# Editing a nanobody against a Leptospiraceae PilT domain protein

The surface this nanobody covered on its target, a PilT domain protein from Leptospiraceae, was mostly helical, with a few adjoining loop residues. It combined nonpolar side chains with lysines, glutamate and glutamine.

Target sequence: MTYLLDTRALIWFLTEPKKISGKTMKRLLMPETSVYFSSISFWEISLKFSIGKLNLKGGGPDSLLEAAKEQGFKFITVSEQDALGFANVPRHIHSDPFDRMLIWQAVSRGLTLVSAEAQLSEYQALGLKWVW

Starting nanobody: DVQLQASGGGSVQAGGSLRLSCVASQNFDELLFIGWYRQVPGSQRERVALIHTDFIVSAGSVEGRFTISRDNAKNSIYLQMNNLKPEDSAVYYCRASFFSSYWGQGTQVTVSS

Predicted starting complex, target first:
């Protein structure tokens, strides 16, 4: 089982785990589960933190990154293939480029996206798998 | 700065029990990840059990035999180890973390056949 956390799921896993289903939380905590998170999420986190839209009580984006790494979660950067392949994600369903890049990173790598976003079923033809 | 003092290790025959304790130097309620890890010489430290908030998980090799708990009023973390096997012999380390991570100094558990 190999997962990619979207930005909200990453923050909730670390800080508000009761907002994620108990089944999904148990899977994410098992040592045999492979869990990824993306530099795109940290760009989004840093942006929201810098404009006062995100409060990380007692820490900043760097502290959240260290917390994720300490759980054994694996970091994905944005590759050239990611940047170019982003064009394959229809913008009429979601306009948010952070969400669209995360969807593409999940599809292109065969990862299951952990996300509560609406309308993810619209991406089934693209090959998206997701859970909440 | 939180310091963790681990205790309760020792020698025991197979089938026996031990209770490990770990006392924090100050309140640690905001450290949401509480765990016990173990290490044998020449191997990497492995996670044995974890509490994240209200979620508890254990390694498959110890499931049903080891129970992790925390008592915030006593600033303490525990590992109850039952039905011990020789392969459980290791140095056991407690950990409390969230944005910062703190480790106990380790306590030796030795299980003889």
């Amino acid at each position: 089982m190999t997962y990619l956390l979207d930005t909200r799921a990453l923050i909730w896993f670390l800080t508000e785990p009761k907002k994620i289903s108990g089944k999904t939380m148990k899977r994410l905590l098992m040592p045999e589960t492979s869990v990824y998170f993306s530099s795109i999420s940290f760009w989004e986190i840093s942006l929201k933190f810098s404009i006062g839209k995100l409060n990380l009580k007692g820490g900043g984006p760097d502290s959240l990154l260290e917390a994720a790494k300490e759980q054994g979660f694996k970091f994905i950067t944005v590759s050239e293939q990611d940047a170019l392949g982003f064009a394959n994600v229809p913008r009429h369903i979601h306009s948010d480029p952070f969400d669209r890049m995360l969807i593409w990173q999940a599809v292109s790598r065969g990862l299951t996206l952990v996300s509560a976003e609406a309308q993810l079923s619209e991406y089934q033809a693209l090959g998206l798998k997701w859970v909440w | 700065d939180v310091q963790l003092q681990a205790s309760g290790g020792g020698s025991v025959q197979a089938g026996g029990s031990l209770r490990l304790s770990c006392v924090a130097s100050q309140n640690f309620d905001e450290l949401l990840f509480i765990g016990w890890y173990r290490q044998v010489p020449g191997s990497q430290r492995e996670r044995v059990a974890l509490i994240h908030t209200d979620f508890i998980v254990s390694a498959g090799s110890v499931e049903g035999r080891f129970t992790i708990s925390r008592d915030n009023a006593k600033n303490s973390i525990y590992l109850q180890m039952n039905n011990l096997k020789p392969e459980d012999s290791a140095v056991y380390y407690c950990r409390a973390s969230f944005f910062s991570s703190y480790w106990g100094q380790g306590t030796q558990v030795t299980v003889s056949s």

All structures, and all verdicts on whether an edit helped, hurt or left binding alone, came from computation rather than measurement. Residues are numbered sequentially along each chain, not by an antibody scheme.

In the starting model, the binder's Phe33 in CDR1 lay against the target's Phe13, Leu14 and Gln71. CDR2 covered the target's Pro17, Met25 and Leu29, while CDR3 reached Ser63, Ala67 and Glu70. Each candidate was made from, and compared with, the best design so far, called the parent sequence.

## Candidate 1: L50I

With L50I, predicted affinity fell sharply. The binder's Leu50, in CDR2, had only grazed the target's Leu29, yet its isomer left no reliable binding pose. So faint a contact did not explain the loss, though isoleucine's branching near the backbone may have disturbed the loop.

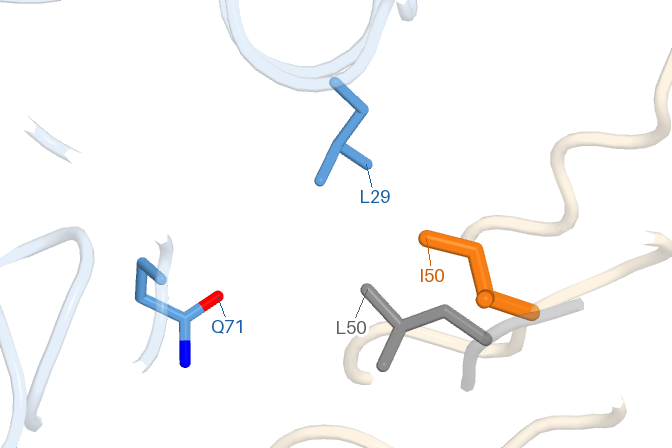
L50I near the target's Leu29 and Gln71, with the old side chain gray, the new one orange and target residues blue. Dashes in these pictures mark polar contacts in a single prediction; the text counts only contacts that most of the models share.

## Candidate 2: L32F

L32F left predicted affinity about level. Leu32 in CDR1 had brushed the target's Leu14, and phenylalanine found no lasting partner. The binder's Leu31 and Phe33 gained contacts while His52 and Phe99 lost some, apparently an even trade. The parent sequence was kept.

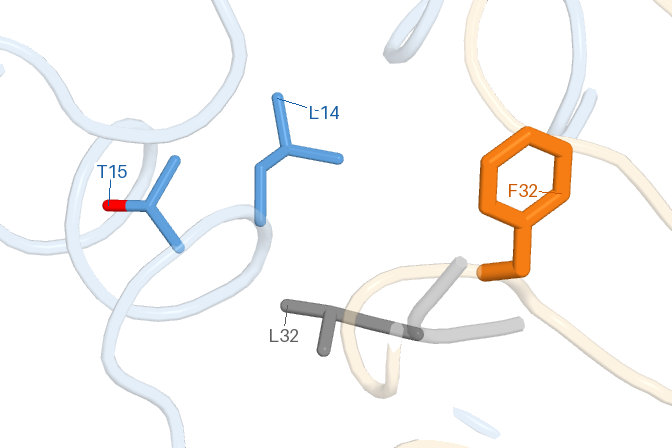
L32F with the target's Leu14 and Thr15.

## Candidate 3: F33M

F33M underperformed badly in silico. The binder's Phe33 had rested against the target's Phe13, Leu14 and Gln71; with methionine, the complex could not be modelled with confidence. A flexible chain probably could not replace the ring's broad, rigid face.

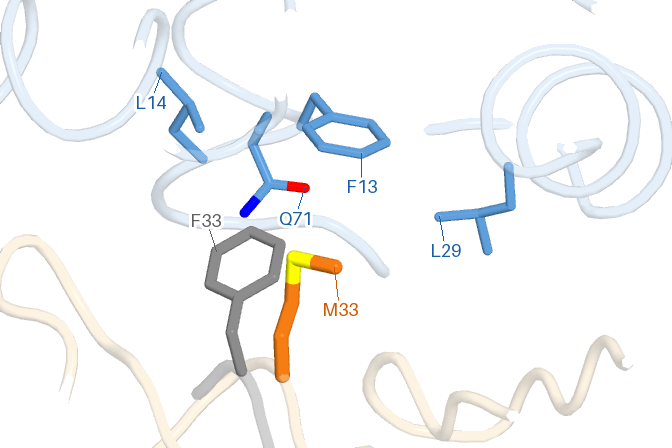
F33M among the target's Phe13, Leu14, Leu29 and Gln71.

## Candidate 4: L50F

L50F was predicted to bind far more weakly. Enlarging the binder residue at the edge of the target's Leu29 produced no dependable pose. Both isoleucine and phenylalanine are hydrophobic, so leucine's particular shape seemed to matter here.

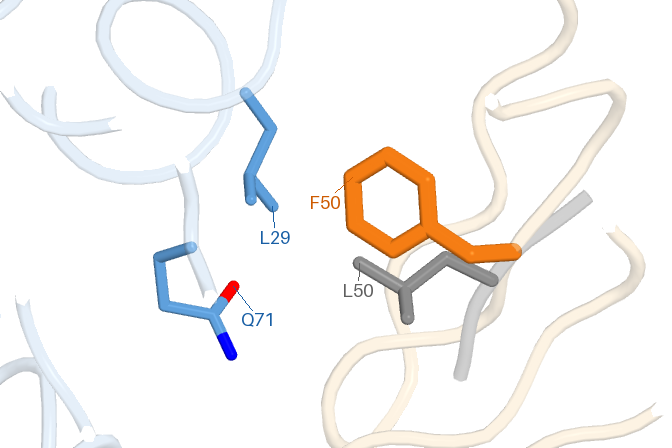
L50F beside the target's Leu29 and Gln71.

## Candidate 5: F33L

The modelled interface deteriorated severely with F33L, and the binder's placement became uncertain. Leucine kept the position nonpolar but, like methionine, presumably could not span the target's Phe13, Leu14 and Gln71 as the ring had.

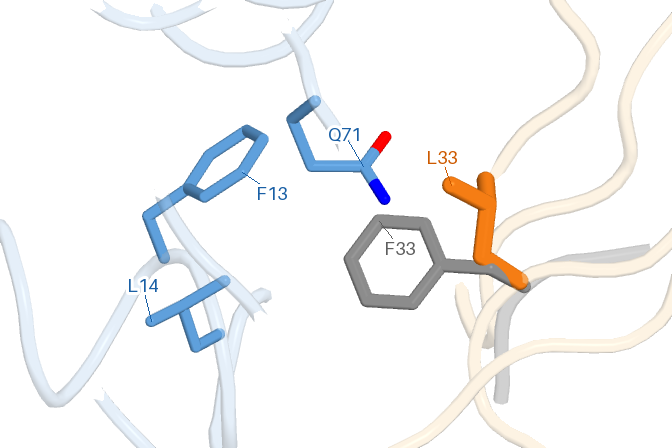
F33L laid onto the earlier design's pose, with the target's Phe13, Leu14 and Gln71.

## Candidate 6: H52K

H52K was expected to reduce affinity greatly. His52 in CDR2 had hydrogen-bonded to the backbone of the target's Phe13 while nestling against that residue, Pro17 and Leu29. Lysine gave no convincing complex. It can donate hydrogen bonds, but its length and charge likely suited this nonpolar setting poorly.

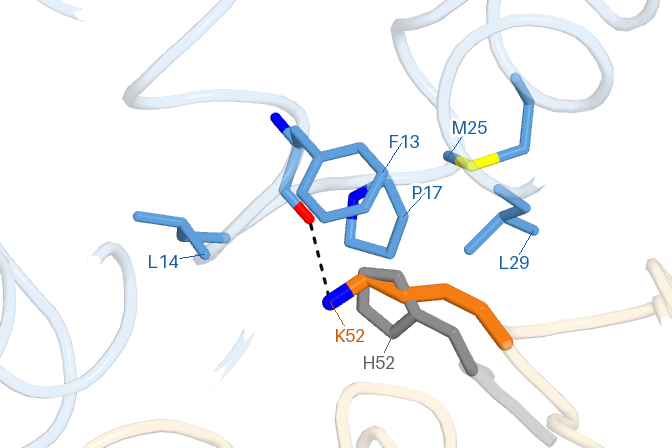
H52K with the target's Phe13, Leu14, Pro17, Met25 and Leu29.

## Candidate 7: F55M

Predicted affinity dropped steeply with F55M. Phe55 in CDR2 had covered a hydrophobic patch formed by the target's Pro17, Met25 and Leu29. Methionine yielded no trustworthy pose, suggesting that the patch needed a flat ring as well as nonpolar character.

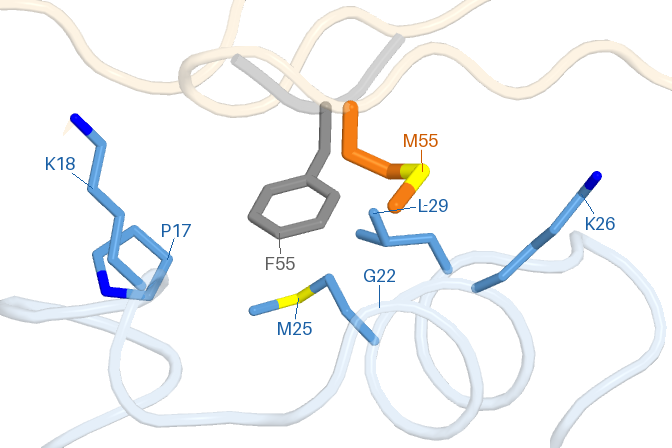
F55M near the target's Pro17, Met25 and Leu29.

## Candidate 8: V57I

V57I performed much like the parent sequence in silico and was not carried forward. In CDR2, isoleucine kept valine's contact with the target's Leu29 and also reached Lys26. The binder's Phe55 gained the target's Gly22 but left Pro17, and His52 slipped off Leu29, so the extra carbon seemed merely to redistribute the packing.

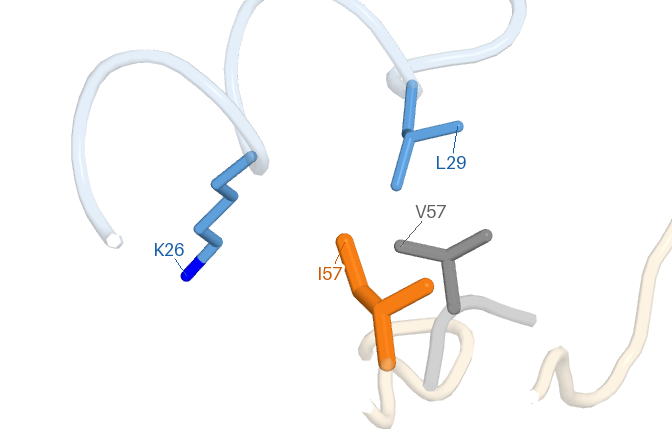
V57I against the target's Lys26 and Leu29.

## Candidate 9: S97G

S97G was predicted to bind more weakly. Ser97 in CDR3 had only skimmed the target's Gln71, and glycine made no persistent contact. The pose shifted: the binder's Phe33 left the target's Phe13, Leu14 and Gln71 for Pro17. New contacts from the binder's Arg47 and Phe55 evidently did not compensate. Glycine may have made the loop too flexible to hold its place.

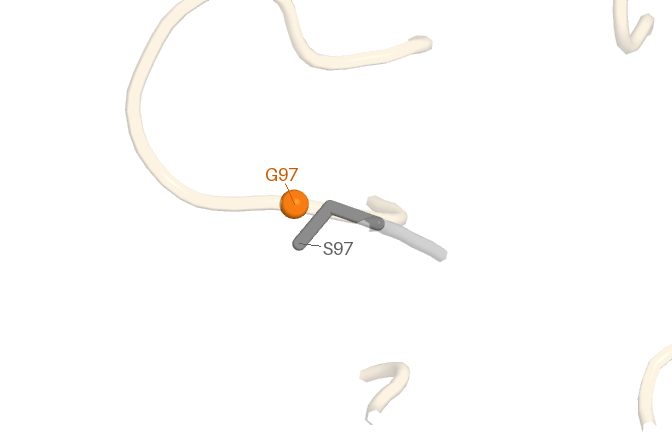
S97G with the old binder laid onto the new pose, where no target residue lies close enough to be drawn.

## Candidate 10: H52F + V57I

Together, H52F + V57I lowered predicted affinity drastically, leaving no credible pose. Since V57I alone had been neutral, H52F was the likely cause. Phenylalanine retained a ring but could not make histidine's hydrogen bond to the backbone of the target's Phe13. With the lysine result, this suggested a need for both a compact ring and a polar group.

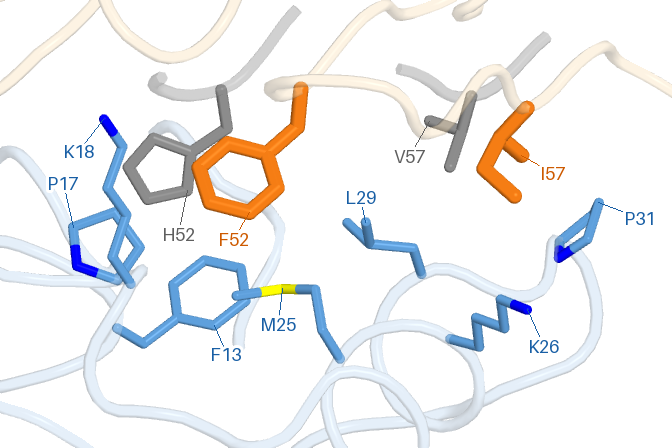
H52F + V57I with the target's Phe13, Pro17, Lys26 and Leu29.

## Candidate 11: I56D

I56D fell far short of the parent sequence in silico, with no well-defined complex. Ile56 in CDR2 had made no consistent contact with the target, so lost contacts could not account for this. A charge here may have unsettled the loop carrying the binder's Phe55 and Val57.

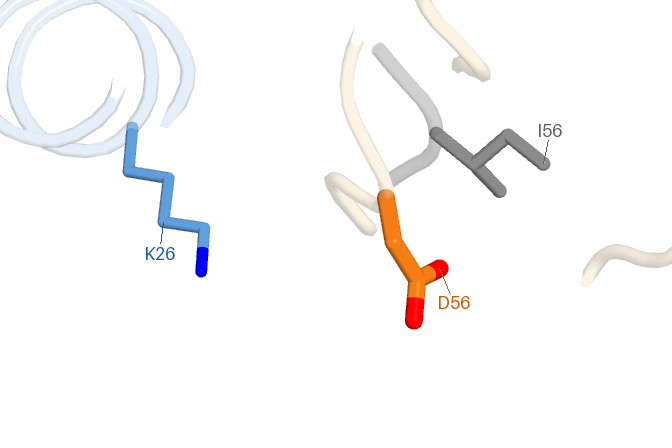
I56D near the target's Lys26.

## Candidate 12: T53V

Predicted affinity rose with T53V. Threonine and valine at this CDR2 position both lay against the target's Pro17, and the binder's Phe55 now also touched Gly22. Exchanging a hydroxyl for a methyl preserved the shape and probably gave proline's nonpolar ring a better partner. This candidate became the parent sequence.

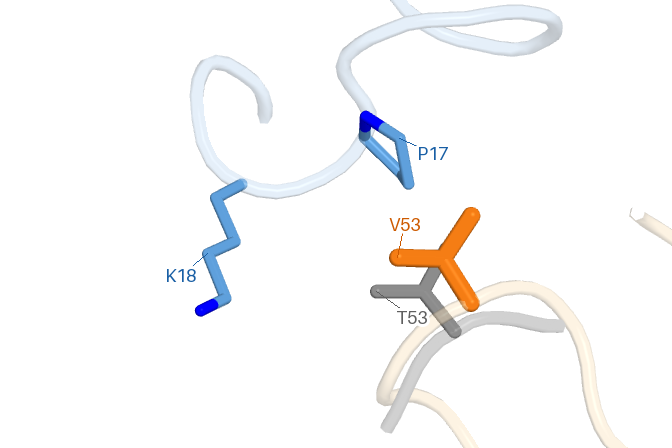
T53V beside the target's Pro17 and Lys18.

## Candidate 13: L50I

Repeated on the new parent sequence, L50I was again expected to reduce affinity heavily. The binder's Leu50 now sat more fully against the target's Leu29, but isoleucine still gave no reliable pose. The preference for leucine had survived the nearby edit.

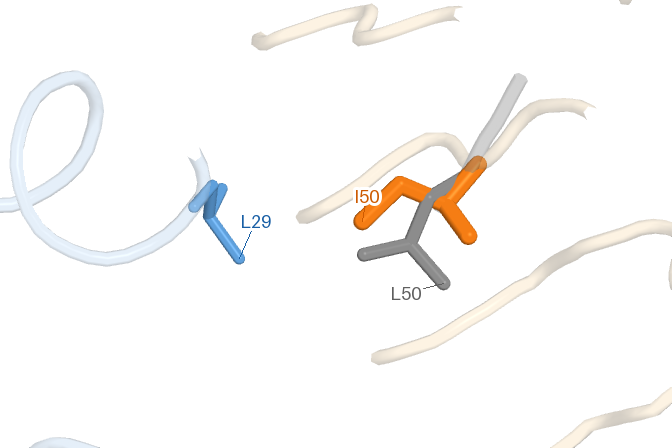
L50I with the target's Leu29.

## Candidate 14: F99E

The modelled interface improved with F99E. In the parent sequence, Phe99 in CDR3 had leaned only on the target's Ser63. Glutamate kept that contact and added a hydrogen bond to the serine, plausibly a better use of a polar neighbour. The binder's Ser97 also gained a hydrogen bond to the target's Gln71, and Ser101 met Glu70. The edit joined T53V in the parent sequence.

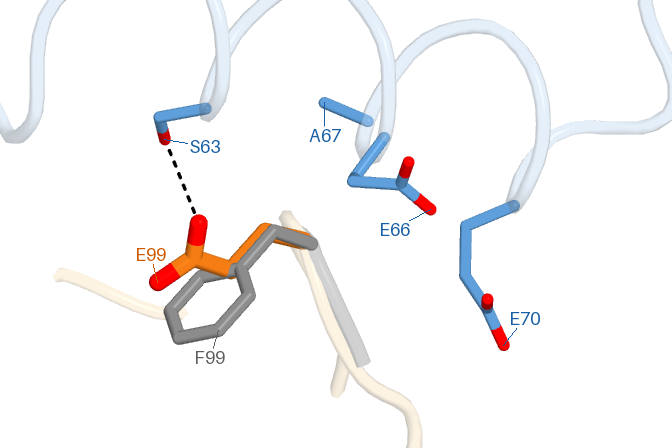
F99E with the target's Ser63, Glu66, Ala67 and Glu70.

## Candidate 15: F55E

F55E was predicted to bind much more weakly. The binder's Phe55 had been lying across the target's Pro17, Gly22 and Met25, and with glutamate no pose was convincing. Despite the target's nearby lysines, a carboxylate was probably costly to bury here, and like methionine it lacked the ring.

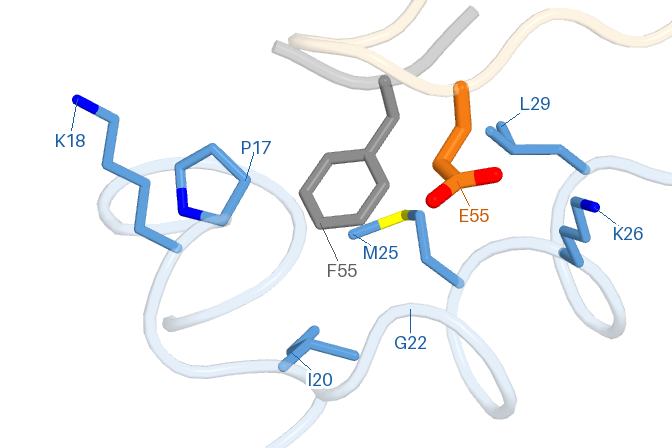
F55E among the target's Pro17, Lys18, Gly22, Met25 and Lys26.

## Candidate 16: F33V + S97N

F33V + S97N underperformed by a wide margin in silico. The binder adopted a different pose, in which Val33 only brushed the target's Met25 and Asn97 lay against Pro17. Phe33's packing and Ser97's hydrogen bond to the target's Gln71 were both gone. Neither edit was tested alone, although earlier edits had shown both positions to be sensitive.

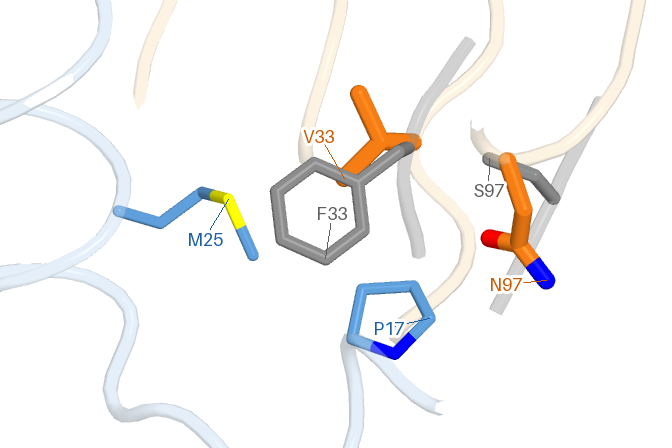
F33V + S97N with the old binder laid onto the new pose, near the target's Pro17 and Met25.

## Candidate 17: V53Y + F98W

V53Y + F98W was expected to enhance affinity. Tyr53 kept valine's contact with the target's Pro17, extended to Thr15 and hydrogen-bonded to its backbone. In CDR3, Phe98 had touched the target's Leu14 and Ala67; tryptophan also reached Thr15, Gly58 and Leu64 and hydrogen-bonded to the Gly58 backbone.

The binder's Leu31 and Phe33 gained contacts too, while Asp54 and Ser101 lost some packing. Both new rings paired a broad surface with a polar group, which may explain the gain, but their contributions could not be separated. Both edits were kept.

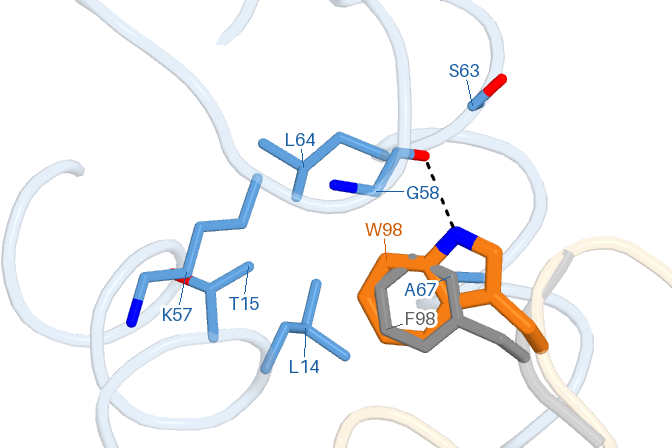
F98W with the target's Leu14, Thr15, Gly58, Leu64 and Ala67.

## The resulting design

Candidate 17 was the best overall. It differed from the start by T53Y + F98W + F99E, had a confidently modelled interface and was predicted to bind far more tightly.

Final nanobody: DVQLQASGGGSVQAGGSLRLSCVASQNFDELLFIGWYRQVPGSQRERVALIHYDFIVSAGSVEGRFTISRDNAKNSIYLQMNNLKPEDSAVYYCRASWESSYWGQGTQVTVSS

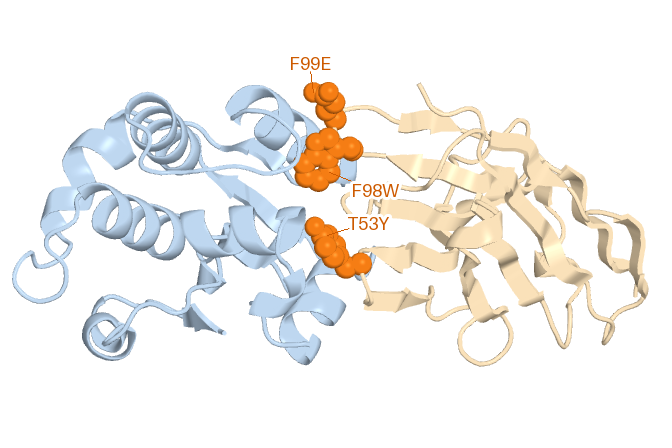
The final complex, with the target pale blue, the binder pale orange and side chains that differ from the start as orange spheres.

## What this target wants from a binder

The predictions favored aromatic rings over the target's nonpolar patches: the binder's Phe33 on Phe13, Leu14 and Leu29, and its Phe55 on Pro17 and Met25. They also favored rings able to hydrogen-bond to the target's backbone: His52 to Phe13 and Leu14, and, tested as a pair, Tyr53 to Thr15 and Trp98 to Gly58.

Polar partners completed the modelled interface. The binder's Glu99 bonded to the target's Ser63, Ser97 to Gln71 and framework Arg47 to the Leu29 backbone. The binder's Asp54 and Arg95, never varied, formed salt bridges with Lys18 and Glu70, respectively.

The predictions argued against nonaromatic residues at binder positions 33 and 55, lysine or phenylalanine at 52, isoleucine or phenylalanine at 50, aspartate at 56 and glycine at 97. Modestly larger hydrophobic side chains at 32 and 57 were tolerated without gain. Faint contact with the target was no guarantee that a residue could safely be changed.